Side-chain substitutions in a minibinder against a DUF1858 domain

The binder covers a largely helical surface of a DUF1858 domain-containing protein from a Nitrospirota bacterium. Hydrophobic side chains lie among acidic and basic ones here, some contributed by neighbouring loops. All structures and binding effects described are computational predictions, with no experimental measurement behind them.

Target sequence: MLYNMPVPDGINADTKVSTLFREYPETIDYLLSLGLCECKDTIVMALKEVAKEKGMDLDKLLREVKSRVR

Starting sequence of the 86-residue binder: SARREFERLRQRVKPYPKAARVFERHLKMFRSVVADKNRKRQKRRFKRLRKDFIKAIAKIKNRKAKKILLQMYGVMADFMDALWSQ

The binder's fourth helix makes most of the initial contacts. Its Leu70 rests against target Phe21, Ile28, Leu32 and Cys37, while its Asp78 hydrogen-bonds to target Ser18 and Thr19 and pairs with Arg22. The first and third helices add further contacts. Each design below changes one binder residue in the baseline, the best design up to that point.

1. The binder with Tyr73→Phe is predicted to match the baseline. Like the tyrosine on the fourth helix, phenylalanine lies against target Ser18 and Ile43, and it also reaches Val44. The hydroxyl therefore seems to contribute little, and the extra contact brings no clear gain. Tyr73 stays.

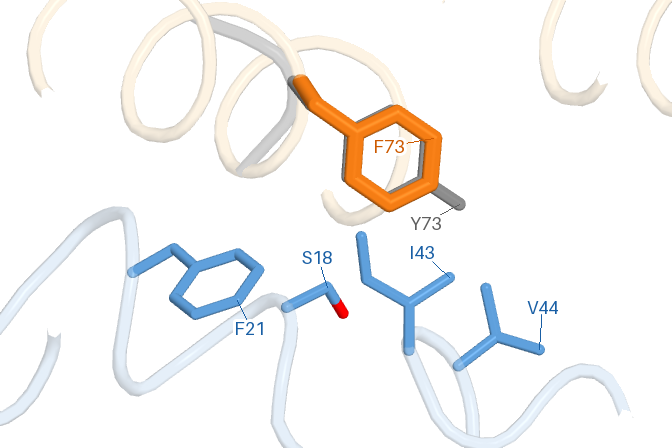
Binder Tyr73→Phe beside target Ser18, Phe21, Ile43 and Val44, with the old side chain gray, the new one orange and target residues blue. Each close-up shows one of several predicted models, with close polar atoms joined by dashes; a bond that most other predictions lack is treated as absent in the text.

2. The modeled complex suggests that Lys66→Leu tightens binding relative to the baseline. This fourth-helix position gives up a salt bridge to target Glu38 and instead contacts Leu32. An exposed ion pair often yields little because both charges are already well hydrated, so a nonpolar neighbour for Leu32 may be worth more. Leu66 enters the baseline.

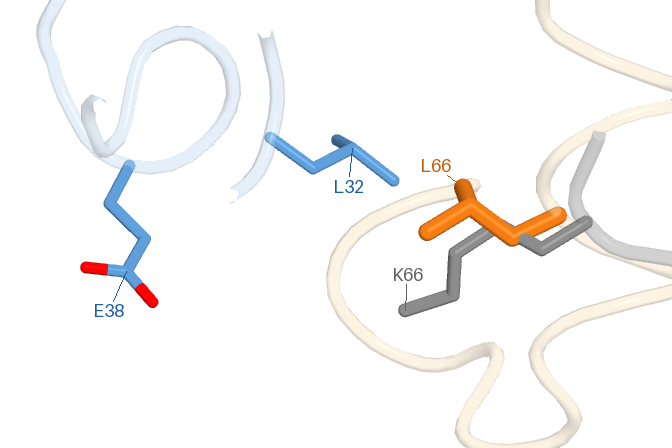
Binder Lys66→Leu with target Leu32 and Glu38.

3. When Ala77→Val is applied, contact with the target should strengthen. Alanine, on the fourth helix, only grazes target Ser18, whereas valine sits against both Ser18 and Ile43, probably filling spare room. Nearby, binder Arg50 trades its contact with target Val44 for a salt bridge to Asp41, and Ser18 gains packing from binder Asp78 while losing it from Tyr73. Val77 is carried forward.

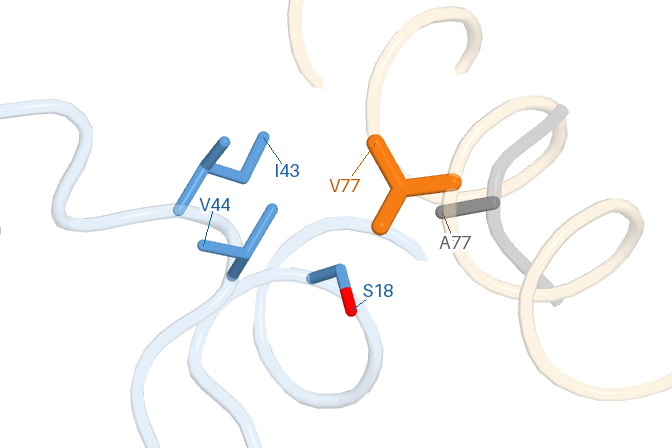
Binder Ala77→Val with target Ser18, Ile43 and Val44.

4. If Arg50→His goes ahead, the baseline is expected to be by far the better binder. From the third helix, histidine still touches and hydrogen-bonds to target Asp41, but the salt bridge is gone. Binder Val77 also loses target Ile43, and binder Asp78 its packing against Ser18. A shorter, mostly neutral side chain appears a poor replacement for arginine, which is retained.

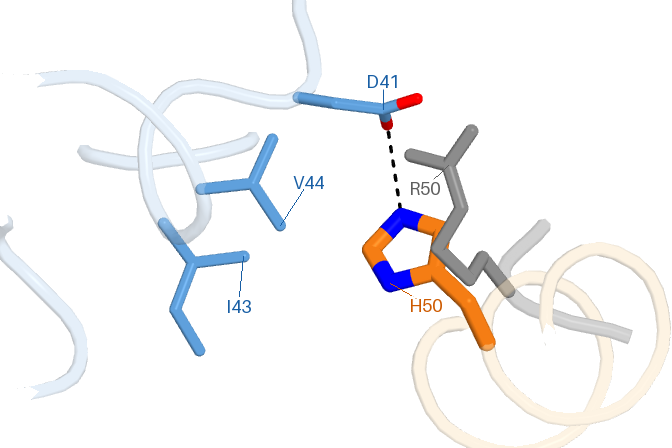
Binder Arg50→His with target Asp41, Ile43 and Val44.

5. The binder carrying Leu66→Ile is predicted to perform about as well as the baseline. Leucine by now only brushes target Leu32, and isoleucine makes no consistent contact. This suggests that the earlier gain owed as much to removing lysine, or to nonpolar character in general, as to a specific fit. Leu66 remains.

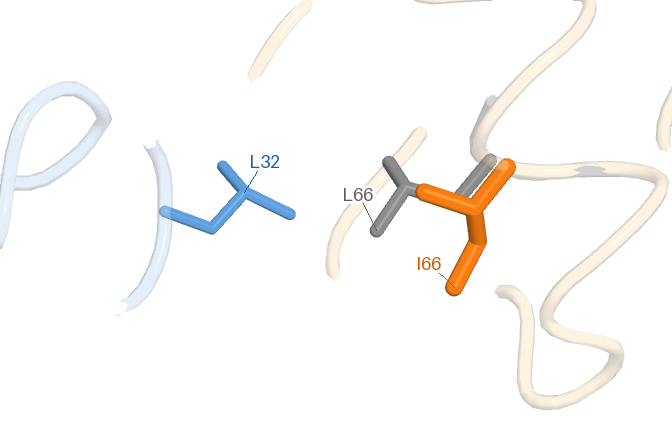
Binder Leu66→Ile with target Leu32.

6. The modeled complex indicates that Lys67→Met loosens binding. Lysine on the fourth helix lays its aliphatic stem against target Ile28 and offers its charge to Asp29. Methionine preserves the packing but cannot form the salt bridge, which is the likely cost. The baseline keeps Lys67.

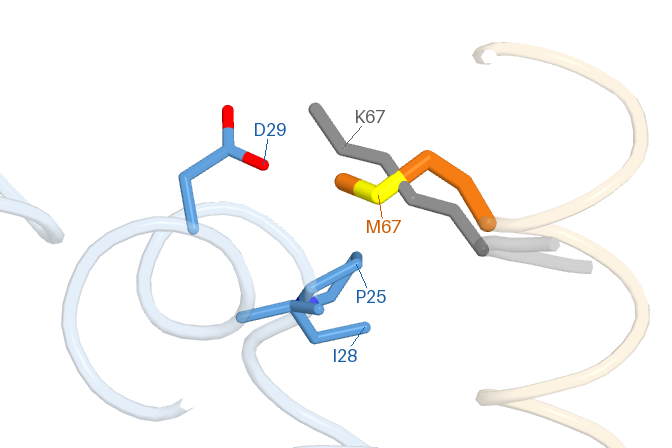
Binder Lys67→Met with target Pro25, Ile28 and Asp29.

7. With Arg63→Lys applied, the hold on the target should weaken. Both side chains form a salt bridge from the fourth helix to target Asp29, so the contacts alone do not explain the difference. Arginine's longer reach and broader hydrogen-bonding group may suit the carboxylate better. Arg63 is kept.

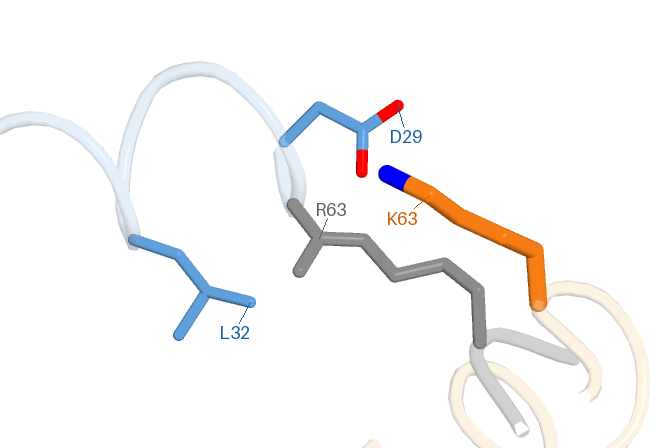
Binder Arg63→Lys with target Asp29 and Leu32.

8. If Gln71→Glu is made, the baseline is predicted to remain much the stronger binder. Glutamate on the fourth helix lies against target Pro25 just as glutamine does. Elsewhere, binder Arg50 regains target Val44, but binder Val77 loses Ile43 and binder Asp78 loses its hydrogen bond to Thr19. As the size hardly changes, the likely difficulty is a negative charge close to nonpolar surface and to the target's acidic residues. Gln71 stays.

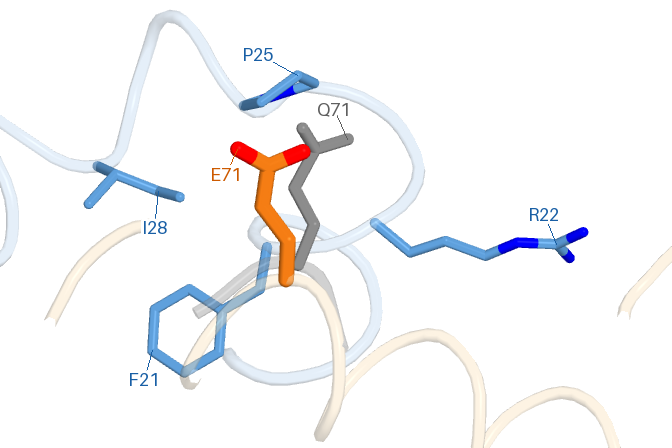
Binder Gln71→Glu with target Phe21, Arg22, Pro25 and Ile28.

9. The binder with Gln71→Tyr is expected to underperform the baseline by a wide margin. Where glutamine rests on target Pro25, the tyrosine design cannot be placed reliably on the target, leaving no new contacts to interpret. A rigid ring may be too bulky here. The substitution is dropped.

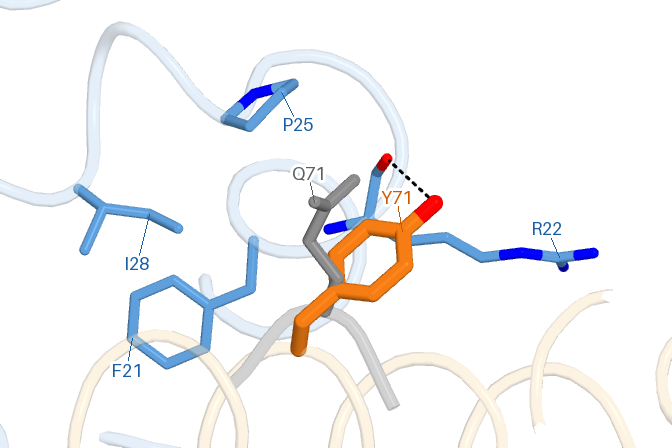
Binder Gln71→Tyr with target Phe21, Arg22, Pro25 and Ile28.

10. Modeling suggests that Val77→Leu greatly loosens binding. Valine fits against target Ser18 and Ile43, but with leucine no dependable arrangement of the complex emerges. Taken with alanine, this implies a narrow size range, in which valine fills a space that the longer leucine overruns. Val77 is retained.

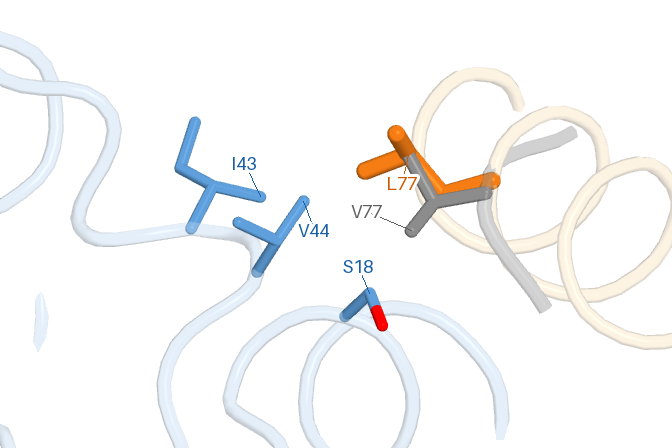
Binder Val77→Leu with target Ser18, Ile43 and Val44.

11. When Gln71→Phe is introduced, contact with the target should weaken sharply. The ring leaves target Pro25 for Arg22. Binder Arg50 and Leu66 pick up target Val44 and Leu32, respectively, but binder Leu70 loses Ile28, Val77 loses Ile43, and Asp78 loses its hydrogen bond to Ser18. The ring seems to unsettle the whole helix, and the position apparently tolerates neither aromatic bulk nor negative charge. Gln71 remains.

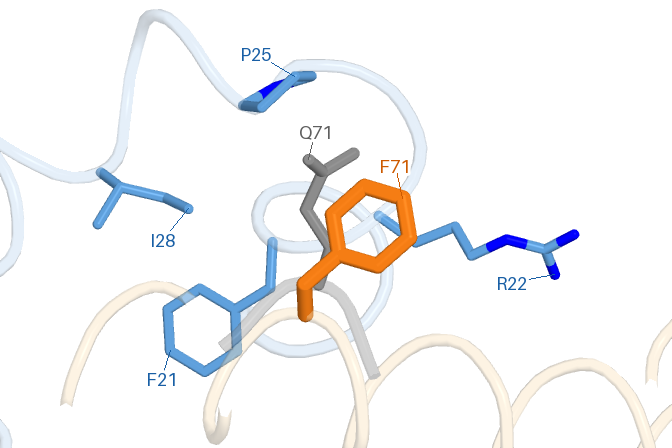
Binder Gln71→Phe with target Phe21, Arg22, Pro25 and Ile28.

12. If Lys67→Tyr goes ahead, the baseline is expected to stay the better binder. Tyrosine keeps the contact with target Ile28 and both touches and hydrogen-bonds to Asp29, but forms no salt bridge. As with methionine, a neutral side chain seems unable to make up for the positive charge. Lys67 stays.

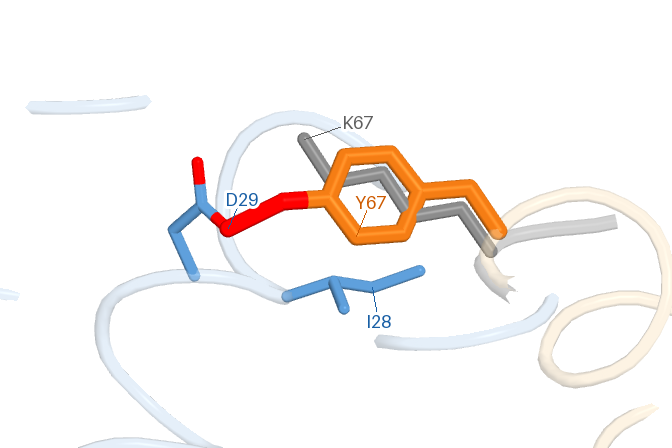
Binder Lys67→Tyr with target Ile28 and Asp29.

13. The binder bearing Arg63→Glu is predicted to fall far short of the baseline. Arginine pairs with target Asp29, whereas the glutamate design yields no trustworthy bound structure. Charge reversal presumably turns attraction into repulsion, consistent with the milder penalty for lysine, which keeps the charge. Arg63 is retained.

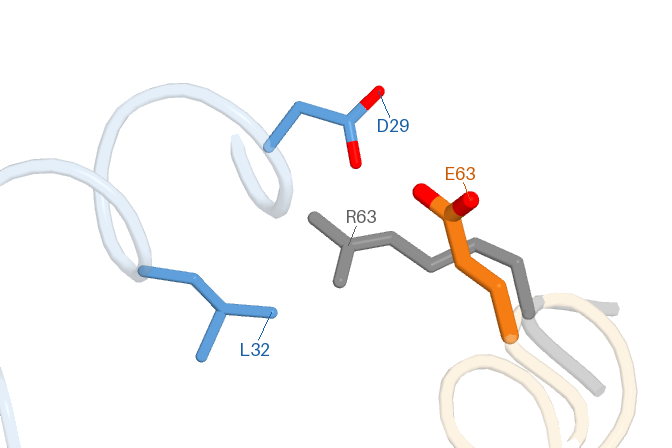
Binder Arg63→Glu with target Asp29 and Leu32.

14. The modeled complex suggests that Ile54→Arg tightens binding. Isoleucine on the third helix touched target Lys40 and Ile43 in the starting design, but has no lasting contact in the baseline. Arginine extends along Lys40 and Asp41 and forms a salt bridge with the latter, while binder Arg50 recovers target Val44. Length and positive charge together probably suit this loop. Arg54 joins the baseline.

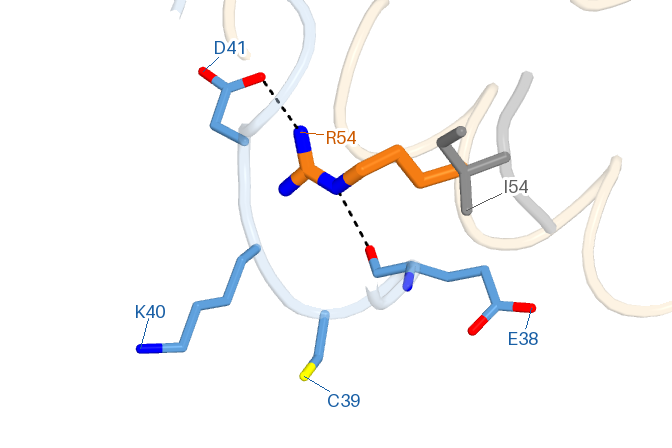
Binder Ile54→Arg with target Glu38, Cys39, Lys40 and Asp41.

15. When Gly74→Ala is applied, binding should weaken. Glycine on the fourth helix lightly touches target Ser18, Phe21, Arg22 and Ile43, and the added methyl presses on Ser18 and Arg22. Binder Gln71 gains a hydrogen bond to the backbone of target Phe21, and binder Tyr73 touches and hydrogen-bonds to Asp41. However, binder Arg50, Arg54 and Leu70 lose their packing on target Val44, Lys40 and Ile28, respectively. Although alanine usually favors helices, even a methyl appears to shift this closely seated one. Gly74 stays.

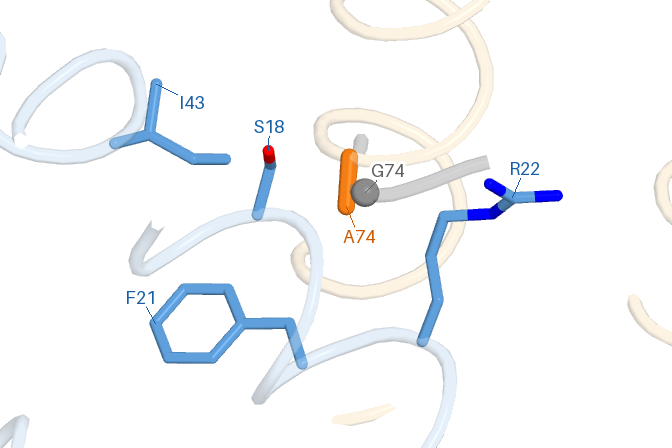
Binder Gly74→Ala with target Ser18, Phe21, Arg22 and Ile43.

16. If Arg50→Asn is made, the baseline is predicted to bind better. Arginine pairs with target Asp41 and lies against Val44, while asparagine holds neither. Binder Arg54 also loses its packing on Asp41, and the easing of a like-charge approach between binder Asp78 and target Glu23 does not compensate. As with histidine, the loss of reach and charge is the probable cause. Arg50 is kept.

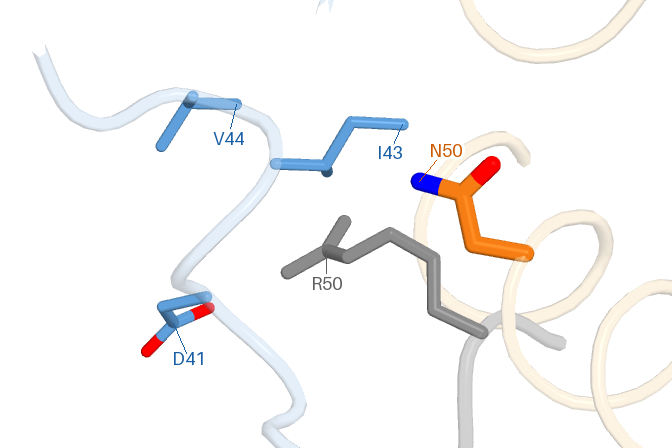
Binder Arg50→Asn with target Asp41, Ile43 and Val44.

17. The binder with Arg54→Leu is expected to underperform the baseline. The packing on target Lys40 and Asp41 disappears along with the salt bridge, and leucine finds no stable partner. Its resemblance to isoleucine supports the inference that a shorter hydrophobic side chain has little to offer this charged loop. Arg54 remains.

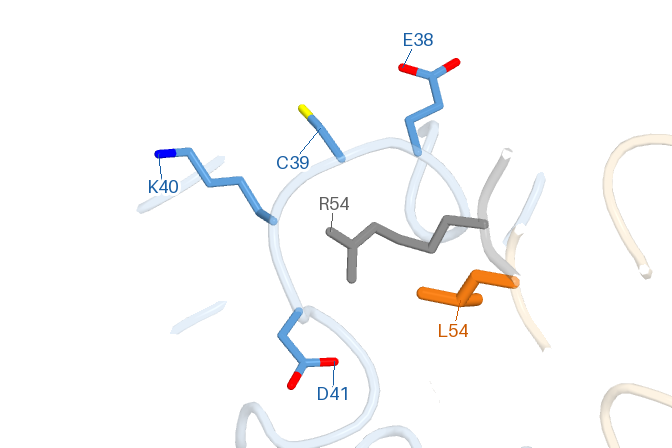
Binder Arg54→Leu with target Glu38, Cys39, Lys40 and Asp41.

The best design overall is number 14, which combines Lys66→Leu, Ala77→Val and Ile54→Arg. It is predicted to bind far better than the starting design, and its interface is modeled with confidence.

Final sequence: SARREFERLRQRVKPYPKAARVFERHLKMFRSVVADKNRKRQKRRFKRLRKDFRKAIAKIKNRKALKILLQMYGVMVDFMDALWSQ

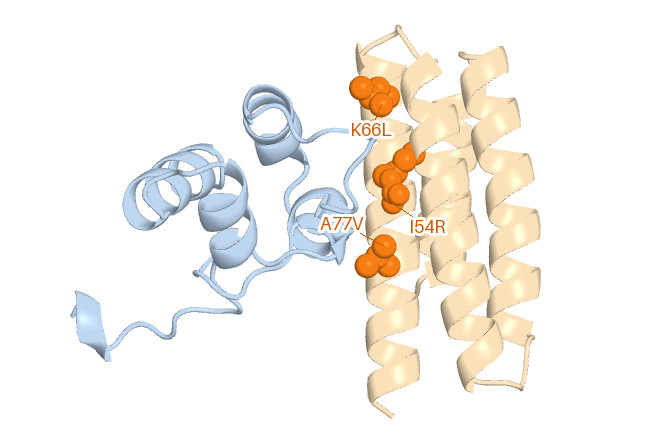
The whole final complex, with the target pale blue, the binder pale orange and the side chains that differ from the start as orange spheres.

Against this target, the predictions favor a closely fitted helix flanked by positive charges. Target Asp29 is best met by arginine at binder position 63 and lysine at 67, and target Asp41 by arginines at 50 and 54. Between these sites the fit is tight, and the models prefer glycine at binder position 74, a neutral glutamine at 71 against target Pro25, and valine at 77 against target Ser18 and Ile43. There is more latitude at binder position 66, where leucine and isoleucine serve about equally, and at 73, which accepts tyrosine or phenylalanine.

Other modeled contacts persist without having been tested by substitution. Binder Leu70 covers target Phe21, Ile28 and Leu32; binder Glu5, Val75 and Asp78 surround target Arg22, with Asp78 also hydrogen-bonding to Ser18 and Thr19; and binder Asp81 pairs with target Lys16.

The largest predicted losses come from glutamate at binder position 63 or 71, an aromatic ring at 71, leucine at 77 and histidine at 50. The predictions also advise against adding a methyl at 74 or neutralizing the residues that face the target's aspartates, even when a hydrogen bond takes the place of the salt bridge.